# Shaping a minibinder for a Campylobacter YolD-like protein

The target is a YolD-like protein from Campylobacter, possibly a single domain of it.

Target sequence: MKNDRAKIFSSFNPLSTLSKALREQERQASQKLEIDEAKAYENLEILSTLKPGDNISLTYHDGFDCIHLSGLTTQINLKLQKINIAKTEINFNDIYDITKNS

The site combines a helical face carrying acidic, aromatic and aliphatic side chains with neighbouring loop and strand residues. A 92-residue minibinder meets it through helices 1 and 3.

Starting design: SPLSRMISILLALMQQIINEAISSGASPSTIRRMEQLLQDVMRAVARMMEQEAEHHHHHETEEERRRRERRRRRRIFKFLWRNRIRLNAIAQ

Folding the sequences together gives this model.
């Protein structure tokens, strides 16, 4: 039974451009939500004032799931659009919410 | 300044959109249109910054100055955010 189902899925053109596009979109679309303009402005105000050593809480999309994380900011790279918090590197574009804890 | 950092962040996000379009195989004409839009946006922001620096704000209270500065930041943010959306639309 499993082998028959695997064969059926293979015959639906797993190599087709459409199949690839659908898998790529499903991986991203499963959990990445668009934030509204007001929230984007709030997040950017915080990011634009952030310094190493600031204690923050953030929620971000890691490519698969929505993750909540808190800790001390160790690095902020505006050119690369990345923030390091503890041992995690996060792209600005993946942040849903960020607040300063202090 | 926080305004300068906000502008830098938004412009870098717009450049990332172009970089993603390149990686996804967007046509050269699409990439040229996206790059032209970003250049136009950068010039417009520079003009907006220059014009506001040239205005003389006589007899302004501290509260009025803070309100003017908040409106300025929101206006520049909205301009950049709207053009980020336009840039994404070109990529599709």
């Amino acid at each position: 039974m499993k082998n028959d189902r695997a064969k059926i899925f293979s015959s639906f053109n797993p190599l087709s451009t459409l199949s690839k596009a659908l898998r790529e979109q499903e991986r991203q679309a499963s959990q990445k939500l668009e934030i509204d303009e007001a929230k984007a402005y709030e997040n950017l105000e915080i990011l634009s004032t952030l310094k190493p050593g600031d204690n923050i809480s953030l929620t971000y999309h890691d490519g698969f799931d929505c993750i909540h994380l808190s800790g001390l900011t160790t690095q902020i790279n505006l050119k690369l659009q990345k923030i390091n918090i503890a041992k995690t590197e996060i792209n600005f574009n993946d942040i849903y919410d960020i607040t300063k804890n202090s | 300044s926080p305004l300068s950092r906000m502008i830098s962040i938004l412009l870098a996000l717009m450049q990332q959109i172009i970089n993603e379009a390149i990686s996804s195989g967007a046509s050269p004409s699409t990439i040229r249109r996206m790059e032209q839009l970003l250049q136009d946006v950068m010039r417009a922001v520079a003009r907006m910054m220059e014009q506001e620096a040239e205005h003389h704000h006589h007899h302004e209270t501290e509260e009025e100055r803070r309100r003017r500065e908040r409106r300025r930041r929101r206006r520049i943010f909205k301009f950049l955010w709207r053009n980020r959306i336009r840039l994404n639309a070109i990529a599709q």

All structures and outcomes here are computed predictions, untested by experiment. Each variant changes the binder and is compared with the template, the best design so far.

## 1. F77Y

Q: How does F77Y affect the binder?

A: It probably falls far short of the template. F77, in binder helix 3, lies against target E37, A40, Y41 and L44. The variant cannot be placed reliably, but tyrosine's added hydroxyl may be hard to accommodate in this pocket.

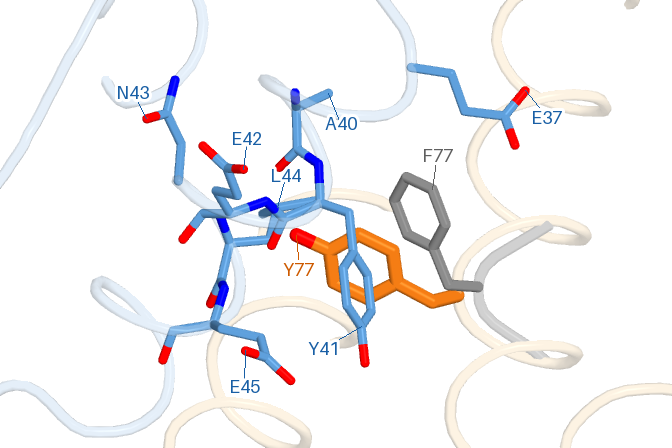
F77Y overlaid on the template's pose near target E37, A40, Y41 and L44, with the old side chain gray, the new orange and the target's residues blue. Dashes in these pictures mark polar contacts in a single prediction; the discussion ignores those that don't recur across predictions.

## 2. L10E and W81Q

Q: Is binding preserved with L10E and W81Q?

A: No, predicted binding drops sharply. Binder L10, in helix 1, touches target L44, while W81, in helix 3, covers target E37 and A40. Both replacements sacrifice hydrophobic surface, and no dependable pose emerges. Either could be responsible.

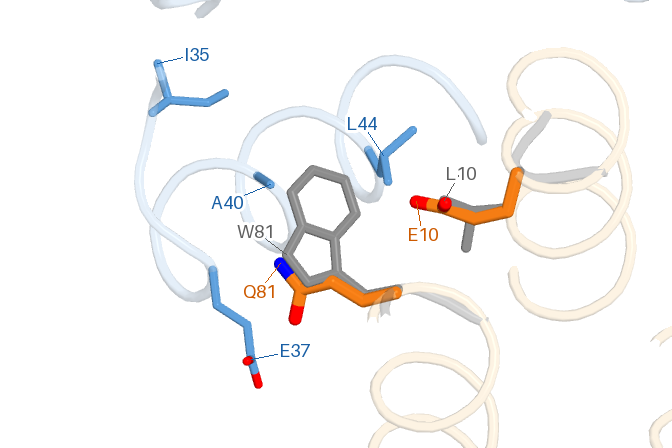
L10E and W81Q overlaid on the template's pose near target E37, A40 and L44.

## 3. L10V

Q: Where does L10V land relative to the template?

A: Far below it in the predictions, with its placement uncertain. Valine remains hydrophobic, but it is shorter and less suited to helices, so it may fail to reach target L44 as leucine does.

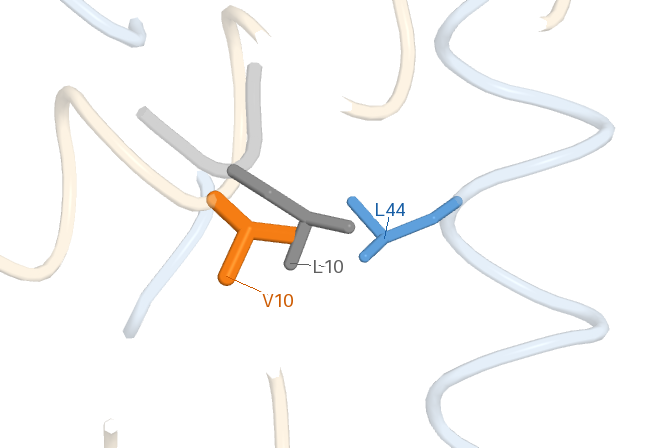
L10V beside target L44.

## 4. I9M and Q16I

Q: True or false: I9M with Q16I weakens binding.

A: True, predicted binding is weaker. In binder helix 1, I9 nestles among target L44, L47, S48, L78 and F92, and Q16 touches target Q81. Flexible methionine may fill the hollow less snugly, and isoleucine cannot hydrogen-bond through its side chain. The pose is unreliable and the effects are inseparable.

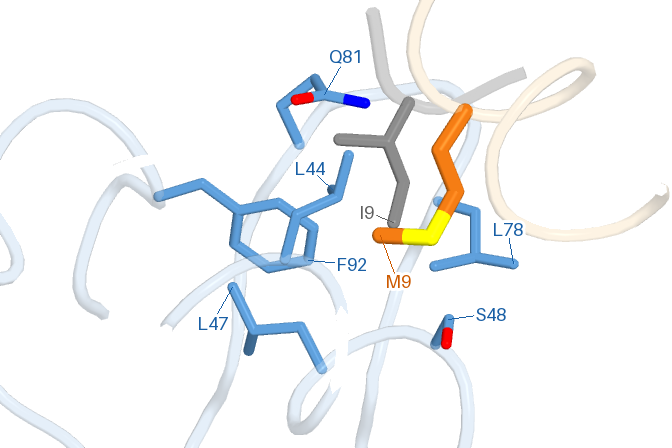
I9M among target L44, L47, S48, L78 and F92.

## 5. R74F and F77Y

Q: Is my colleague right that R74F with F77Y binds more poorly?

A: Yes, much more poorly according to the model, which finds no settled arrangement. Binder R74, in helix 3, rests against target Y41, also a neighbour of binder F77. F77Y already fares badly alone, so this shows only that a ring at 74 does not rescue it.

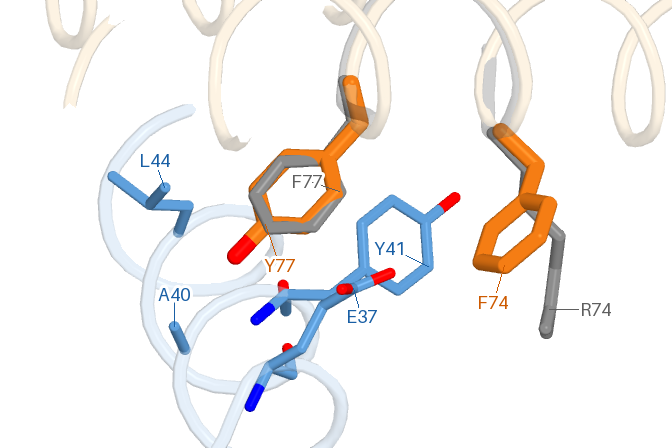
R74F and F77Y overlaid on the template's pose near target Y41 and L44.

## 6. L10Q

Q: What does L10Q do to the binder?

A: It probably underperforms the template by a wide margin, and its docking is unclear. Glutamine has the reach valine lacks but offers target L44 a polar amide. Together, these variants suggest position 10 needs both length and hydrophobicity.

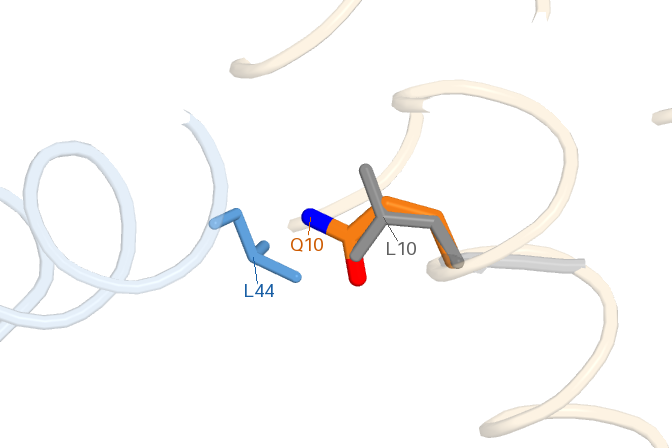
L10Q overlaid on the template's pose beside target L44.

## 7. P2H and W81I

Q: Does binding survive P2H with W81I?

A: No, it is predicted to be greatly reduced, with no trustworthy pose. Binder P2, at the start of helix 1, only grazes target S48. Losing the broad W81 ring over target E37 and A40 seems the likelier cause, though neither change is isolated.

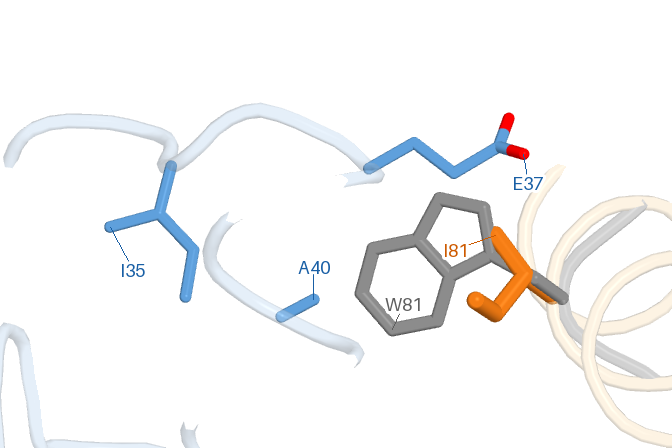
W81I overlaid on the template's pose near target E37 and A40.

## 8. P2F and F77M

Q: Where does P2F with F77M place?

A: Far below the template, the model predicts, and without a clear binding position. P2F adds bulk at the rim near target S48, while F77M removes the flat ring beside target Y41 and L44. The ring's loss is plausibly costly, but both changes may contribute.

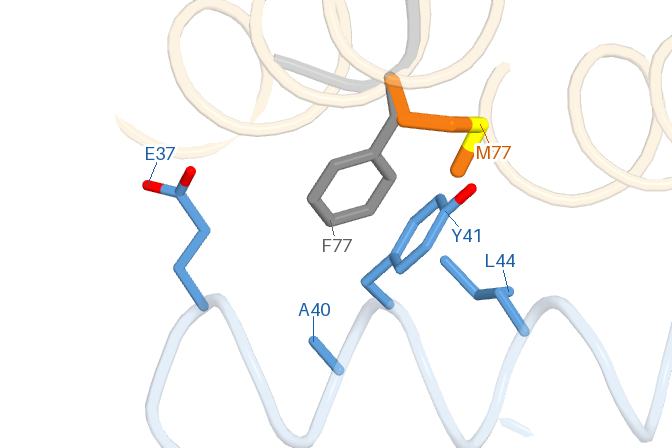
F77M overlaid on the template's pose near target A40, Y41 and L44.

## 9. Q16F and F77M

Q: True or false: Q16F with F77M makes a weaker binder.

A: True, much weaker in prediction, again with an uncertain pose. Q16F replaces the binder's polar neighbour of target Q81 with a hydrophobic ring. F77M now appears in two poor variants, which casts suspicion on it without isolating it.

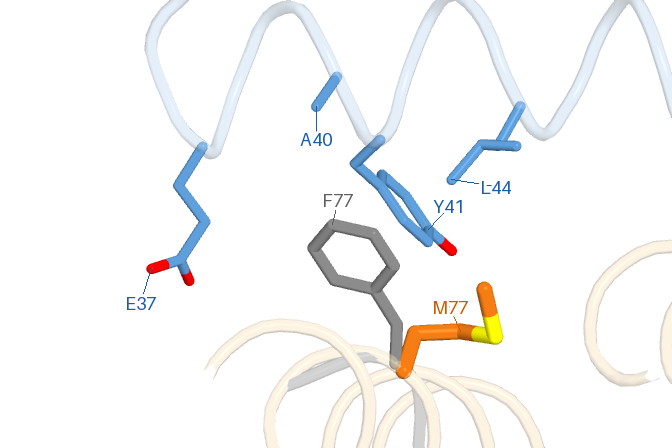
F77M overlaid on the template's pose near target E37, A40, Y41 and L44.

## 10. L13Q

Q: My colleague expects L13Q to bind more poorly. Do you agree?

A: No, it is predicted to bind more strongly. L13, in binder helix 1, merely rests against target Q81 and N93. Glutamine keeps the Q81 contact and hydrogen-bonds to both, probably suiting these amides better. L13Q enters the template.

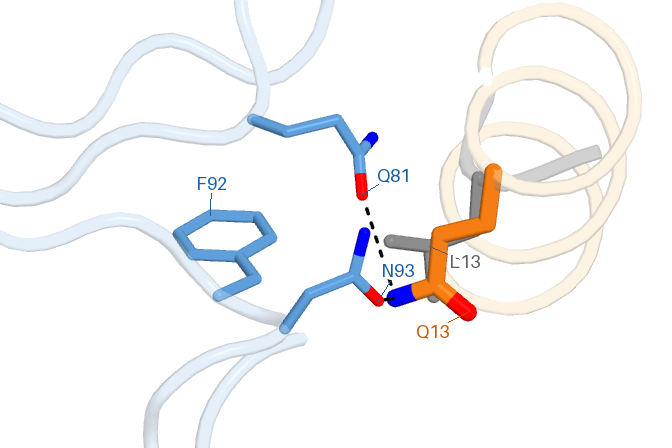
L13Q near target Q81, F92 and N93.

## 11. F77H

Q: How does F77H compare with the new template?

A: It probably does far worse, and cannot be docked with certainty. Histidine keeps a ring but is smaller and more polar, likely a poor match for target A40, Y41 and L44.

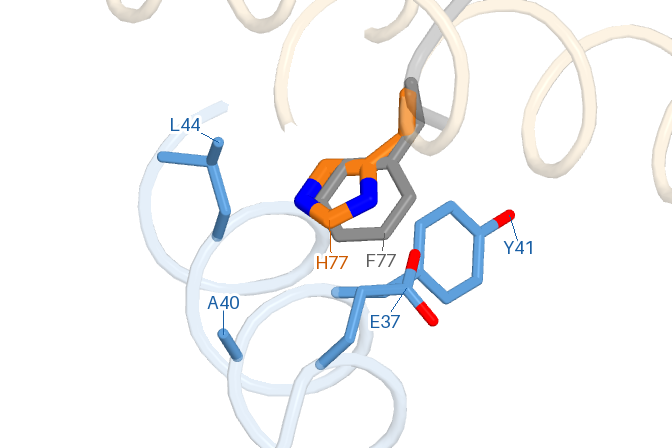
F77H among target E37, A40, Y41 and L44.

## 12. M6S and I9V

Q: Is binding retained with M6S and I9V?

A: No, predicted binding falls steeply and the pose becomes doubtful. In binder helix 1, M6 touches target Y41, and I9 meets target L44, L47, L78 and F92. Both side chains shrink, perhaps leaving gaps, though their separate costs are unknown.

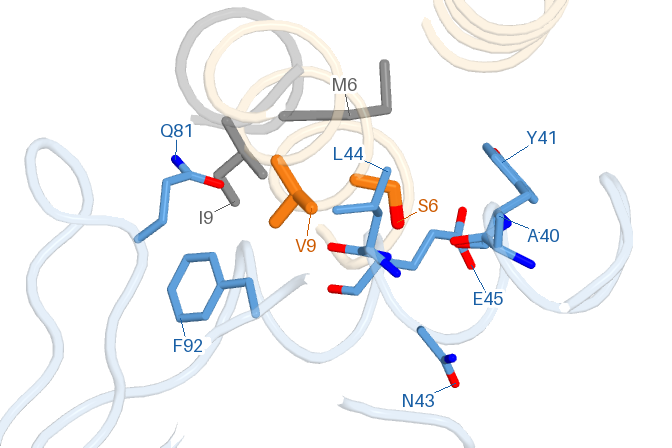
M6S and I9V overlaid on the template's pose near target Y41, L44 and F92.

## 13. F77Y with Q13 present

Q: Where does F77Y land on the current template?

A: Far below it in predicted binding. Tyrosine hydrogen-bonds to the backbone of target E37 and Y41 and still touches both, along with L44. However, its A40 contact disappears, as does binder R82's salt bridge to target E37. The new bonds apparently cannot repay the disturbed fit.

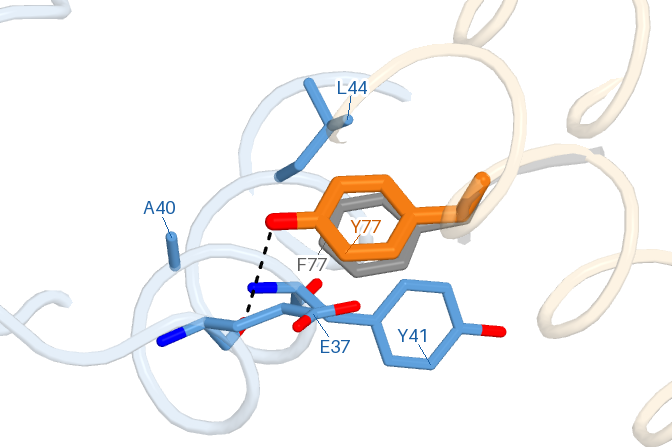
F77Y among target E37, A40, Y41 and L44.

## 14. W81V

Q: True or false: W81V weakens the binder.

A: True, predicted binding is far weaker, with no reliable placement. Valine probably covers too little of target E37 and A40. This lone change suggests that losing tryptophan could also explain the earlier W81Q and W81I pairs.

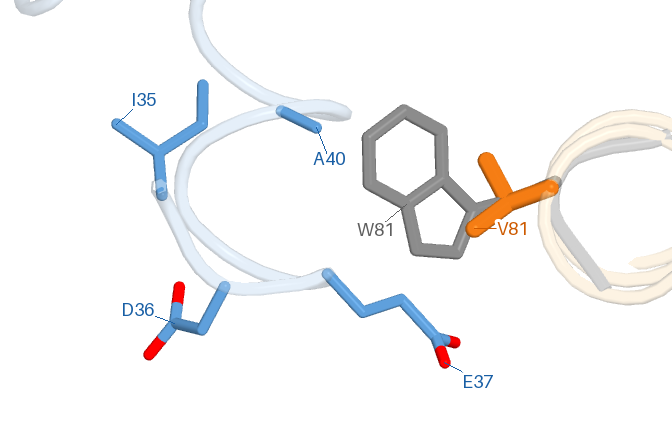
W81V overlaid on the template's pose near target E37 and A40.

## 15. A12Q and F77A

Q: Is my colleague correct that A12Q with F77A binds less well?

A: Yes, far less well by prediction, and the pose is unresolved. A12, in binder helix 1, just brushes target L78 and Q81, where glutamine might be crowded. F77A probably empties the pocket beside target Y41 and L44. Neither can be blamed separately.

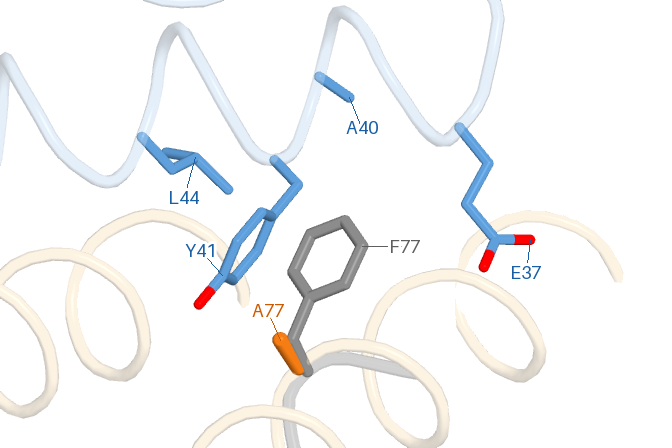
F77A overlaid on the template's pose near target A40, Y41 and L44.

## 16. R74K

Q: What effect does R74K have?

A: It probably outperforms the template. Lysine keeps the positive charge and, like arginine, lies against target Y41, so the contacts do not explain the gain. R74K is carried forward alongside L13Q.

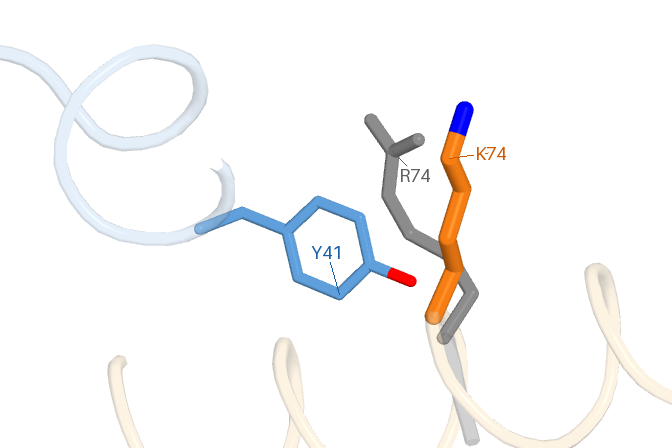
R74K beside target Y41.

## 17. Q13M

Q: Is binding preserved with Q13M?

A: No, predicted binding is reduced. Methionine still touches target Q81 but loses glutamine's hydrogen bond to it, apparently without compensation here. The template keeps Q13.

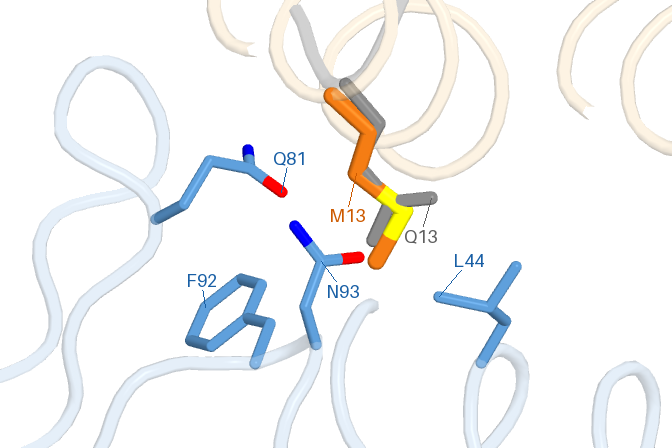
Q13M near target Q81, F92 and N93.

## 18. P2I and Q13M

Q: Where does P2I with Q13M land?

A: Above the template in the predictions. Binder I2 touches target T49, as proline does in the template. M13 gives up the hydrogen bond to target Q81 but now reaches F92 too. Binder M6 and R73 gain contact with target Y41, and binder A12's backbone hydrogen-bonds to target Q81, while binder I9 loses target S48.

Since Q13M alone does worse, P2I makes the difference in this pairing, perhaps by letting helix 1 settle differently. Both changes are kept.

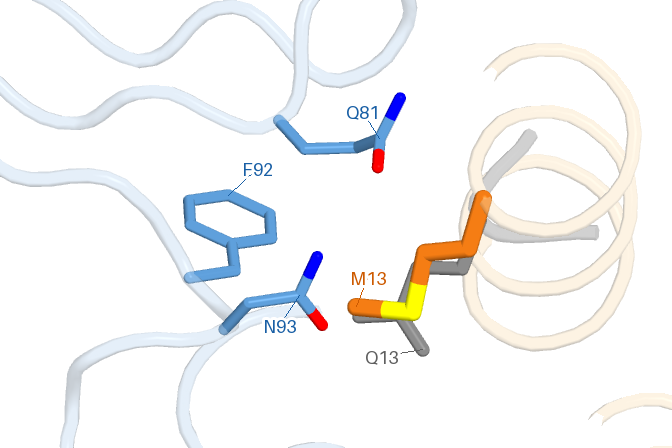
Q13M, in the variant with P2I, near target Q81, F92 and N93.

## What this target wants

The best design carries P2I, L13M and R74K. It is predicted to bind far better than the start, with a confidently modelled interface.

Final design: SILSRMISILLAMMQQIINEAISSGASPSTIRRMEQLLQDVMRAVARMMEQEAEHHHHHETEEERRRRERRRRKRIFKFLWRNRIRLNAIAQ

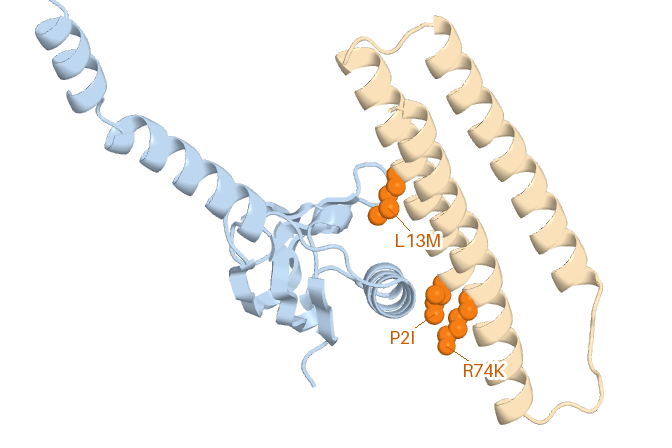
The final complex, with the target pale blue, the binder pale orange and side chains differing from the start as orange spheres.

The predictions favor a hydrophobic centre: binder L10 against target L44, F77 against A40, Y41 and L44, and W81 over E37 and A40. Binder M6 and I9 extend this patch, although they are only altered in paired changes.

Around it, the modelled design pairs positive charges with the target's acids: binder R70 and R73 with E45, and R82 with E37. Lysine is preferred to arginine at binder position 74. Binder R5 hydrogen-bonds to the backbone of target S48, and binder Q16 to target Q81. Position 13 depends on context, with glutamine favored while P2 remains and methionine doing well alongside I2.

The predictions argue against shortening L10 or making it polar, shrinking W81, or replacing F77, even with tyrosine and its extra hydrogen bonds.